Nanobody variants against a Nocardia recombinase domain protein

The starting design was a nanobody (VHH) that sat with all three CDRs against its target, a resolvase/invertase-type recombinase catalytic domain-containing protein from Nocardia. All structures and binding effects described here were computed, not measured.

Target sequence: MSAEPDKSKWPKAIGYVRSDLAGDRRTEIDAAIRRRAAGAGYRLMGIVADGPVPDLLPALRRADAVAVITHDLEHVGGSPKSVCGFAALLTVDPADMWCWGYQPDW

Starting nanobody: EVQLVESGGGLVKPGGSLRLSCAASGFTFRLYAMAWFRQAPGKEREFVSKINWELRTEYADSVKGRFTISRDNAKNSLYLQMNSLRAEDTAVYYCARYDYDDGEYFPIWGQGTLVTVSS

Modelled complex:
């Protein structure tokens, strides 16, 4: 019956978007986040709109997720440090990723 | 253009080993989870193994302990080491990258490489 793996075993991620940065592109950005998640091998549990970046930690806990996916670093304040203290971070354009625990040398 | 080209298939006796390779081009390989699928004659294509950008792996129960997936991001290459091969492993093996459109996850496939396990 099934030719594909059960995606319920994939690691989970949440998306994050700032509505003021997305503007008229919100539908495009949501779709890009979903494509980025699929390509990176995550099950996307949802996209959180707005709110302070630290509030992503309880959102990740509720979803049992290990990664945040956002369009670009501006959405999380310009640095991966705002997320990488508690989750992996992936961006869409420019596409990049940072492991949980990343700490750039200052 | 995304291209996935498998190689390394062949004829091998039961208990033998083979190493499959997949050369990827047309996309930034290191950003993507990659997978192997296989299709035996008269059967649907089935999942074999996957590996993500953090090197987290998953295997179908039927191949656990016998097959090892790996990747070399510098060479844009995906590998499948197949040990203790059995007749039921006979199939065309496909390299895949996942994509998503309009609510649907789907793999992008290579052309496949034939593995035949026979006495």
């Amino acid at each position: 019956m099934s030719a594909e793996p059960d995606k319920s075993k994939w690691p989970k991620a949440i998306g994050y978007v700032r509505s003021d940065l997305a503007g008229d592109r919100r539908t495009e950005i949501d779709a890009a986040i979903r494509r980025r998640a699929a390509g990176a091998g995550y099950r996307l549990m949802g996209i959180v709109a707005d709110g302070p970046v630290p509030d992503l930690l309880p959102a990740l806990r509720r979803a049992d997720a290990v990664a945040v996916i956002t369009h670009d670093l501006e959405h999380v304040g310009g640095s991966p440090k705002s997320v990488c203290g508690f989750a992996a971070l992936l961006t869409v354009d420019p596409a990049d990723m940072w492991c949980w625990g990343y700490q750039p040398d200052w | 253009e995304v291209q996935l080209v498998e190689s390394g298939g062949g004829l091998v006796k039961p208990g033998g080993s083979l190493r499959l390779s997949c050369a990827a081009s047309g996309f930034t390989f290191r950003l993507y989870a990659m997978a192997w699928f296989r299709q035996a004659p008269g059967k649907e294509r089935e999942f074999v193994s996957k590996i993500n950008w953090e090197l987290r792996t998953e295997y179908a129960d039927s191949v656990k302990g016998r097959f090892t997936i790996s990747r070399d991001n510098a060479k844009n290459s995906l590998y499948l080491q197949m040990n203790s091969l059995r007749a039921e492993d006979t199939a065309v093996y496909y390299c895949a990258r996942y994509d998503y459109d309009d609510g649907e996850y789907f793999p992008i496939w290579g052309q496949g490489t034939l593995v035949t396990v026979s006495s």

Numbering is sequential along each chain and follows no antibody scheme. In CDR1, Arg30 formed a salt bridge with target Asp96, while Leu31 and Ala33 made backbone hydrogen bonds to target Arg36 and Gly39, respectively. Trp53 of CDR2 lay on the target's Ala88, Leu90, Met97 and Cys99. In CDR3, Tyr98 and Tyr105 met target Trp10, and Tyr100 rested against target Arg34, Arg35 and Ala38. Every mutation was in the nanobody, and each variant was compared with the parent sequence, meaning the best design up to that point.

Glu54→Arg/Asp99→Asn/Tyr105→Val was predicted to impair binding severely. Glu54 had hydrogen-bonded to target Tyr42, Asp99 had grazed target Arg35 and Ala38, and Tyr105 had covered target Lys7, Trp10 and Ala38. The variant could not be placed reliably, and no single mutation could be blamed.

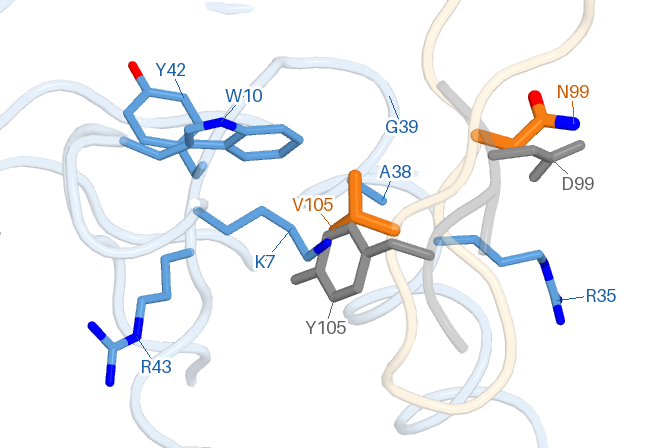
Tyr105→Val and Asp99→Asn are laid onto the parent pose near target Lys7, Trp10 and Arg35, with old side chains gray, new ones orange and target residues blue. In every panel, a dashed line is a polar contact in that particular model; only those that persist from model to model count as bonds in the text.

Tyr105→Asp came out ahead in the prediction and was carried forward. The tyrosine's packing on target Trp10 and Ala38 and its hydrogen bond to the target Tyr42 backbone gave way to a salt bridge with target Lys7. Nanobody Arg56 also left target Pro11. Pairing with the lysine's positive charge was apparently worth more than the lost contacts.

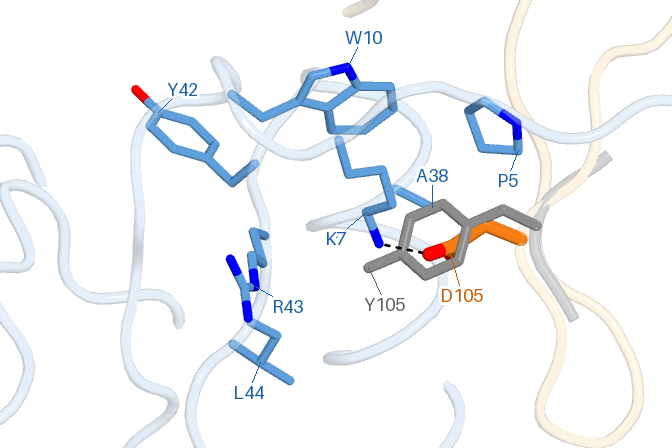
Tyr105→Asp is shown with target Lys7, Trp10, Ala38 and Tyr42.

With Glu58→Asp/Tyr100→Glu, computed binding went down sharply. Glu58 had leaned on target Lys9, and Tyr100 on target Arg34, Arg35 and Ala38. No dependable pose emerged. Either the shorter reach of aspartate or the loss of the aromatic ring could have been responsible.

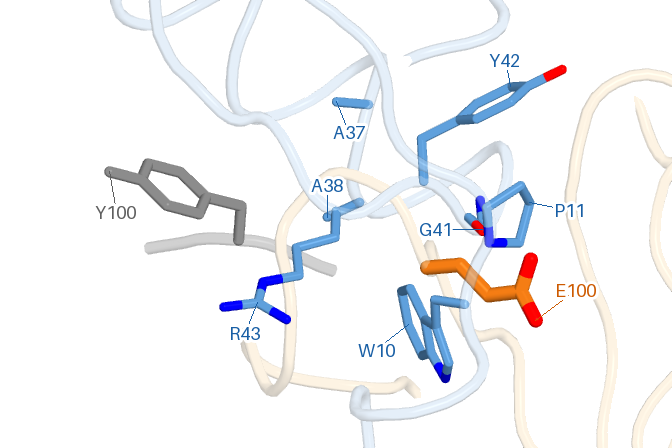
Tyr100→Glu is laid onto the parent pose, with target Trp10, Ala38 and Tyr42.

Tyr98→Leu was expected to reduce affinity greatly. The tyrosine had packed against target Pro5 and Trp10, and this mutation alone left the binding mode uncertain. Flat aromatic rings stack well on proline and tryptophan, which suggests that a branched hydrophobic side chain was a poor substitute.

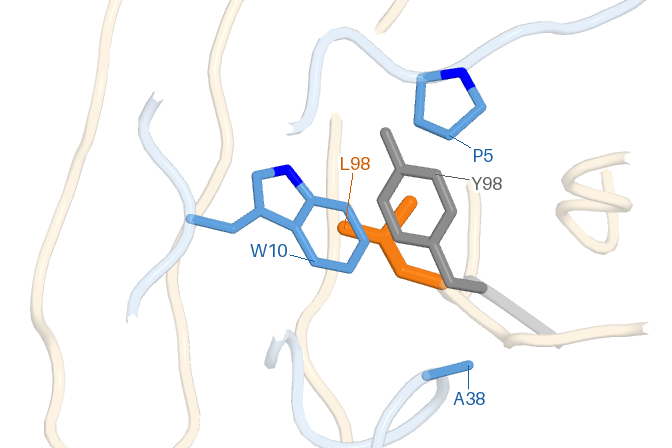
Tyr98→Leu is overlaid on the parent pose beside target Pro5, Trp10 and Ala38.

Arg30→Trp/Leu31→Tyr/Ala33→Glu came out far behind in the prediction. In the parent sequence, Arg30 and Leu31 both touched target Met97, and Ala33 bonded backbone to backbone with target Gly39. Larger side chains may have crowded this close approach, but there was no trustworthy structure to confirm it.

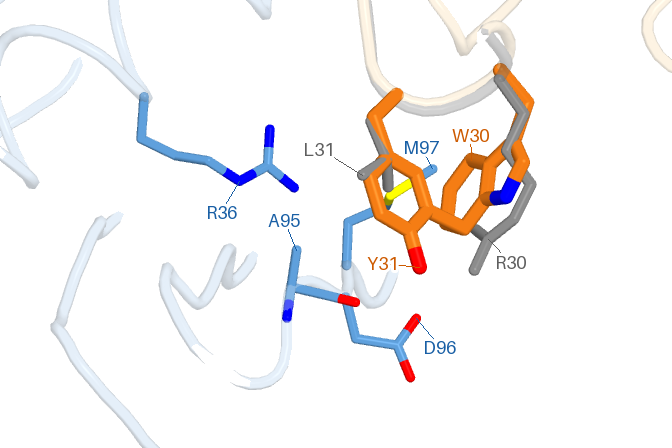
Leu31→Tyr and Arg30→Trp are laid onto the parent pose near target Arg36, Asp96 and Met97.

Tyr100→Asp lowered computed binding by a wide margin. Where the ring had lain against target Arg34, Arg35 and Ala38, aspartate only brushed target Arg35, Ala38 and Gly39. Although nearby arginines might seem to invite an acid, this spot probably depended on a broad packing surface.

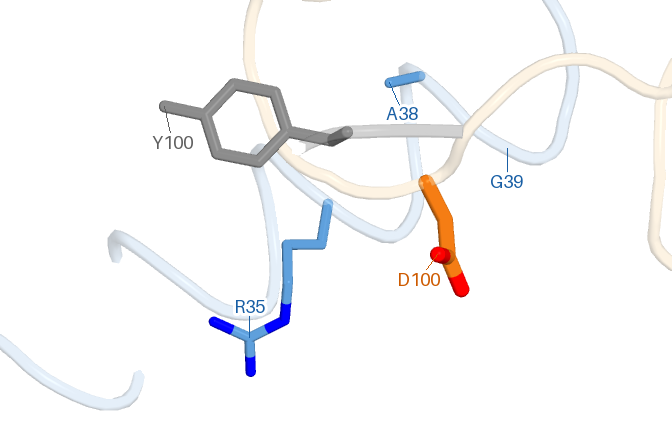
Tyr100→Asp is shown by target Arg35, Ala38 and Gly39, with the old binder laid onto the new pose.

Leu31→Gly was predicted to impair binding. The backbone hydrogen bond to target Arg36 survived, but the packing on target Ala95 and Met97 disappeared, and nanobody Glu104 came close to the like-charged target Glu4. Lost hydrophobic contact was a likely cause, perhaps along with a more flexible loop.

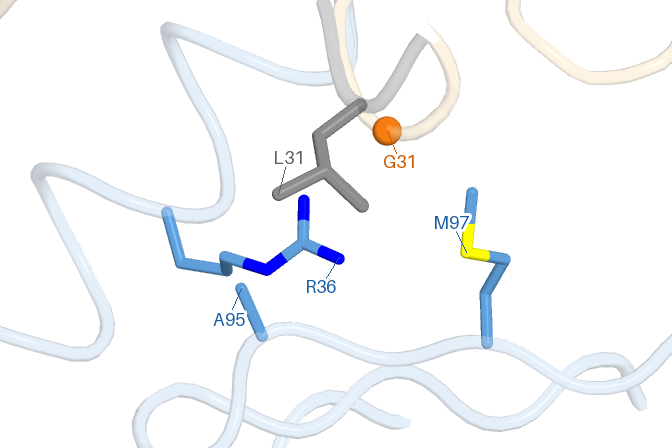
Leu31→Gly appears with target Arg36, Ala95 and Met97.

For Tyr32→Ile/Glu54→Met/Tyr98→Ala, the expected affinity dropped steeply, and no convincing complex was found. The mutations removed the Tyr32 ring from target Gly39 and the Tyr98 ring from target Pro5 and Trp10, whereas Glu54 had only skimmed target Tyr42 and Cys99. Given the Tyr98→Leu result, losing that ring may have been enough.

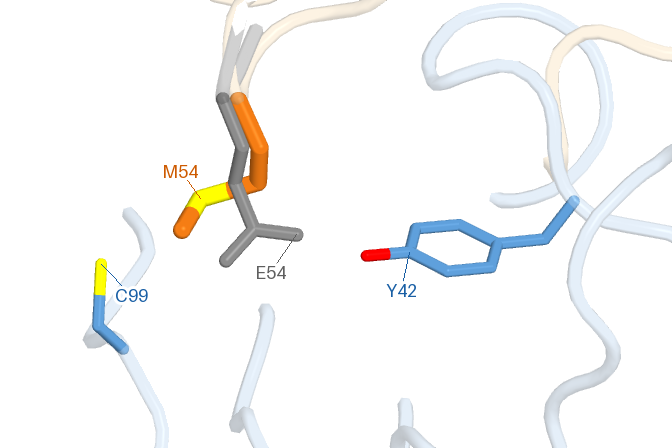
Glu54→Met is overlaid on the parent pose next to target Tyr42 and Cys99.

Tyr32→Ser/Glu54→Tyr/Pro107→Trp fell far behind in the prediction, with no settled pose. A small polar group replaced the ring on target Gly39, and a bulky one was added near target Tyr42. Pro107 had made no steady target contact, though it may have shaped CDR3. These effects could not be separated.

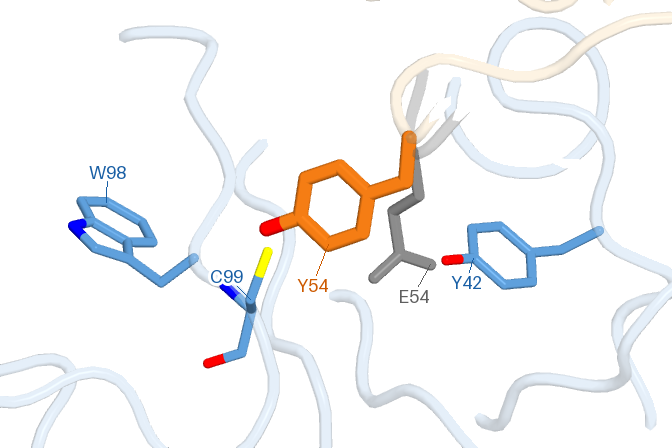
Glu54→Tyr is laid onto the parent pose by target Tyr42, Trp98 and Cys99.

Leu31→Ile/Asn52→Asp was expected to enhance affinity, and both mutations joined Asp105 in the parent sequence. Ile31 kept the backbone hydrogen bond to target Arg36 and the contact with target Met97, and packed against that arginine in place of target Ala95. Asp52 lightly touched target Ala40, as asparagine had, and also target Pro11, while nanobody Lys50 gained contact with target Gly41. The gain could have come from either mutation.

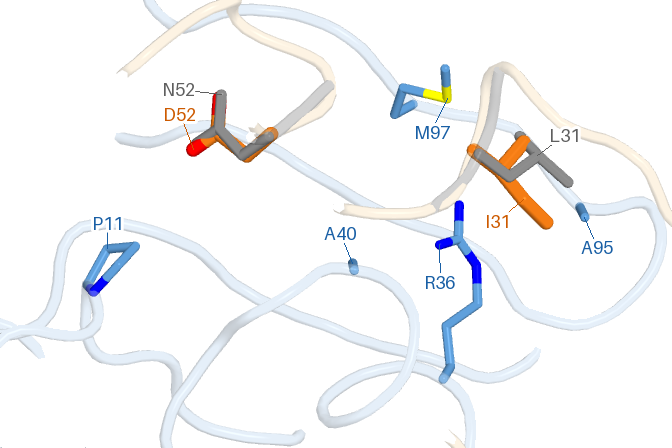
Leu31→Ile and Asn52→Asp are shown with target Pro11, Arg36, Ala40 and Met97.

Ile31→Leu/Tyr32→Ala/Tyr98→Leu was predicted to weaken binding greatly, and its placement was unreliable. Leucine at 31 had been accommodated beside target Met97 before. The likelier causes were the rings removed from target Gly39 and Trp10, especially as Tyr98→Leu had already been costly alone.

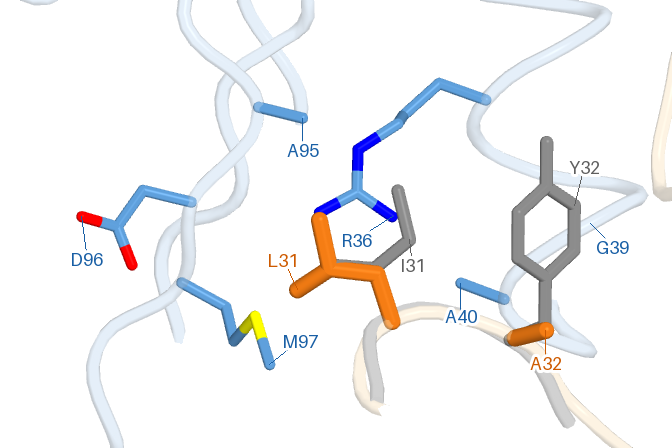
Ile31→Leu and Tyr32→Ala are overlaid on the parent pose near target Arg36, Gly39 and Met97.

With Tyr32→His/Glu54→Pro/Tyr98→Thr, computed binding went far down. The tyrosines facing target Gly39, Pro5 and Trp10 became smaller polar residues. Glu54 had made only glancing contacts, but proline could have strained the backbone next to nanobody Trp53. The modelled complex was too uncertain to distinguish these explanations.

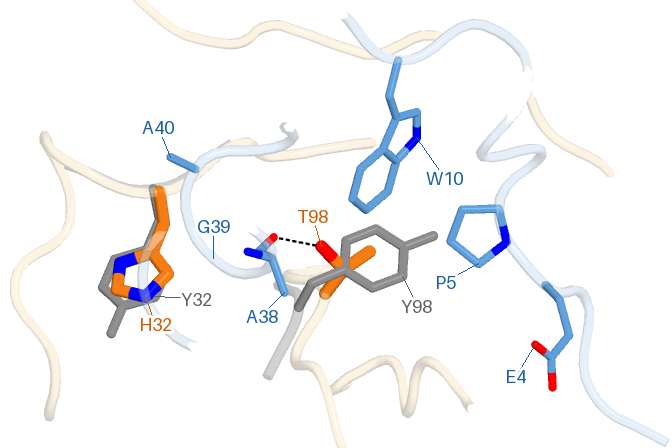
Tyr98→Thr and Tyr32→His appear with target Pro5, Trp10 and Gly39.

Arg30→Glu/Tyr32→Phe/Lys50→Gly was expected to reduce affinity severely and gave no credible pose. In this parent sequence, Arg30 paired with target Asp96, Tyr32 rested on target Gly39, and Lys50 touched target Trp10 and hydrogen-bonded to the target Gly41 backbone. The charge reversal and the missing lysine side chain seemed more likely causes than the lost tyrosine hydroxyl.

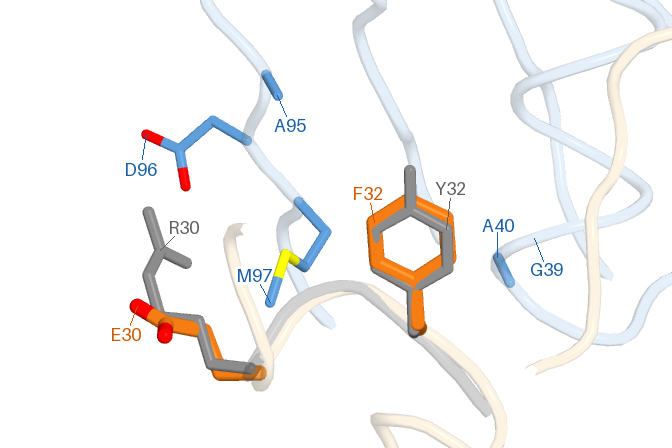
Arg30→Glu and Tyr32→Phe are laid onto the parent pose by target Gly39, Asp96 and Met97.

Arg30→Lys/Lys50→Arg/Asp99→Gly was predicted to improve binding, and all three mutations were carried forward. Lys30 stayed on target Met97 without the salt bridge to target Asp96. Arg50 still lay against target Trp10 but hydrogen-bonded to the backbone of target Lys9 instead of Gly41. Gly99, like the aspartate, hardly touched the target.

Nearby, nanobody Tyr98 exchanged target Pro5 for Gly39 and Gly41, and Tyr100 lost target Arg34. Asp105 shifted its packing from target Lys7 to Trp10 while keeping its salt bridge. Glycine may have let CDR3 settle differently, although none of the three mutations was introduced alone.

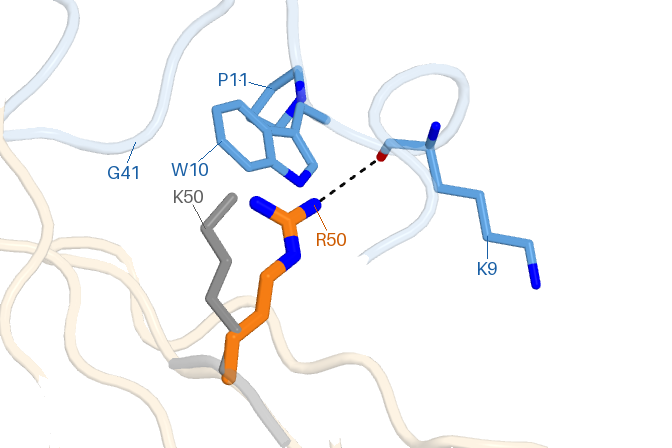
Lys50→Arg is shown with target Lys9, Trp10, Pro11 and Gly41.

Lys30→Gln/Tyr98→Asp came out a long way behind in the prediction. Gln30 preserved the contact with target Met97, but Asp98 scarcely reached target Trp10, Gly39 and Gly41, where the ring had packed. Among other shifts, nanobody Glu58 left target Lys9 and Phe106 left target Pro5. The contacts pointed mainly to position 98, without excluding a cost at 30.

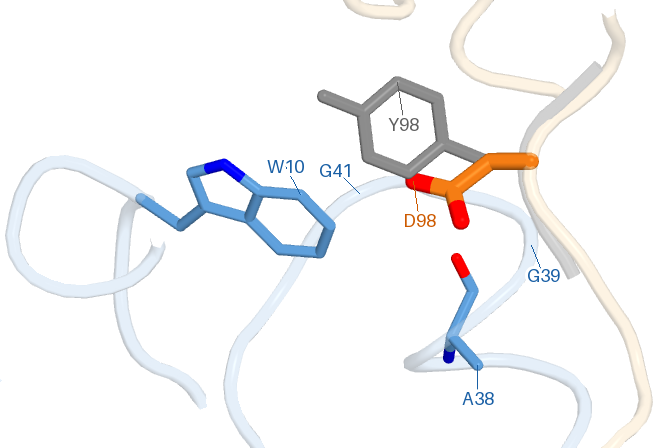
Tyr98→Asp appears among target Trp10, Ala38, Gly39 and Gly41.

Ala33→Gln/Asp105→Met sent computed binding down sharply and left the pose unresolved. Methionine could not form the salt bridge with target Lys7, and glutamine may have been too large where the nanobody backbone met target Gly39.

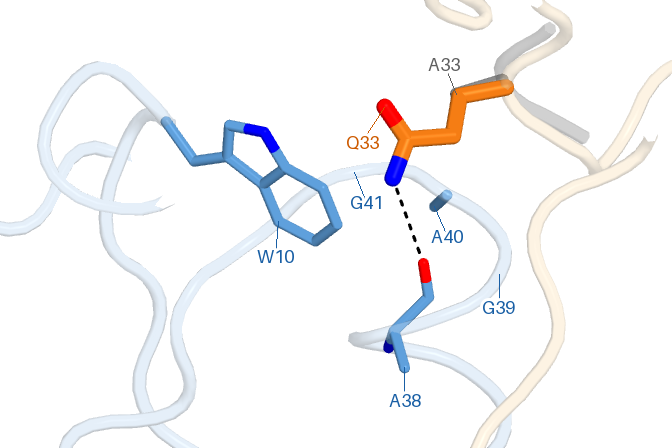
Ala33→Gln is shown near target Trp10, Gly39 and Ala40.

Lys30→Gln/Glu58→Tyr/Gly99→Tyr was expected to cause a large loss of affinity. Gln30 only grazed target Met97, and Tyr58 still met target Lys9 but lacked a complementary charge. Tyr99 made little contact despite its size, while its neighbour Tyr98 moved from target Gly39 back to Pro5. Any of these changes could have contributed.

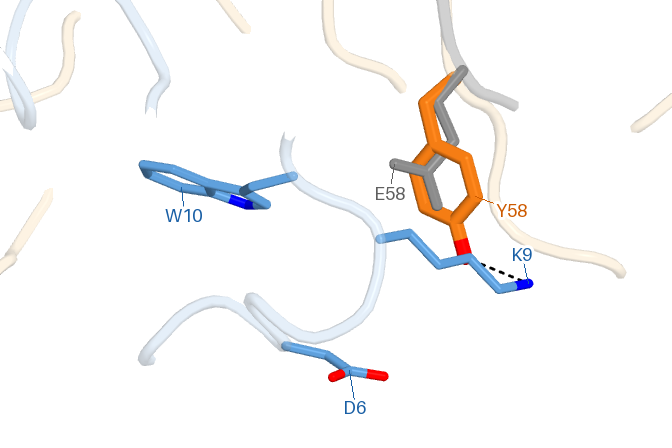
Glu58→Tyr appears with target Asp6, Lys9 and Trp10.

Gly99→Leu was predicted to impair binding strongly. Glycine had brushed target Ala38 and Gly39, whereas leucine found no lasting contact. Nanobody Tyr98 again traded target Gly39 for Pro5, Phe47 lost target Pro5, and Trp53 lost target Trp98. A bulky residue here probably disturbed the loop's fit without adding useful surface.

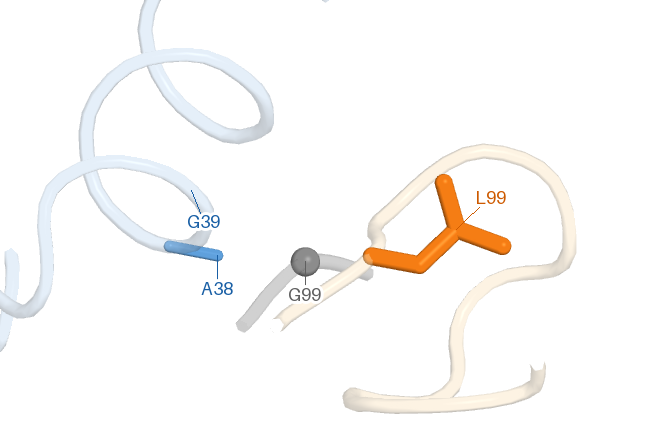
Gly99→Leu is shown beside target Ala38 and Gly39.

The best design overall carried Arg30→Lys/Leu31→Ile/Lys50→Arg/Asn52→Asp/Asp99→Gly/Tyr105→Asp. It came out far ahead of the starting design in the prediction, with a confidently modelled interface.

Final nanobody: EVQLVESGGGLVKPGGSLRLSCAASGFTFKIYAMAWFRQAPGKEREFVSRIDWELRTEYADSVKGRFTISRDNAKNSLYLQMNSLRAEDTAVYYCARYGYDDGEDFPIWGQGTLVTVSS

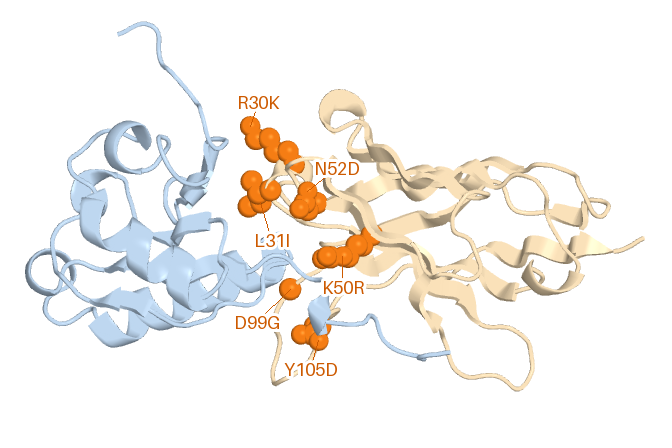
The whole final complex is shown with the target pale blue, the nanobody pale orange and the side chains that differ from the start as orange spheres.

Against this target, the predictions favored a binder with tyrosine at 98 against target Trp10, tyrosine at 100 beside target Arg35 and Ala38, and aspartate at 105 to pair with target Lys7. They also favored an aliphatic side chain at 31 on target Met97, and glycine over a bulky residue at 99. Single mutations supported each of these preferences. Lys30, Arg50 and Asp52 were favored only in combinations, as was keeping Tyr32, a small Ala33 and Glu58. Trp53, never varied, covered the hydrophobic patch around target Leu90 and Met97, and framework residues Phe37 and Phe47 rested on target Pro5.

The predictions argued against replacing Tyr98 with a non-aromatic residue, trading Tyr100 for an acid, stripping the side chain from 31 or adding bulk at 99. With less certainty, they also disfavored crowding position 33, where the binder's backbone bonded directly to target Gly39.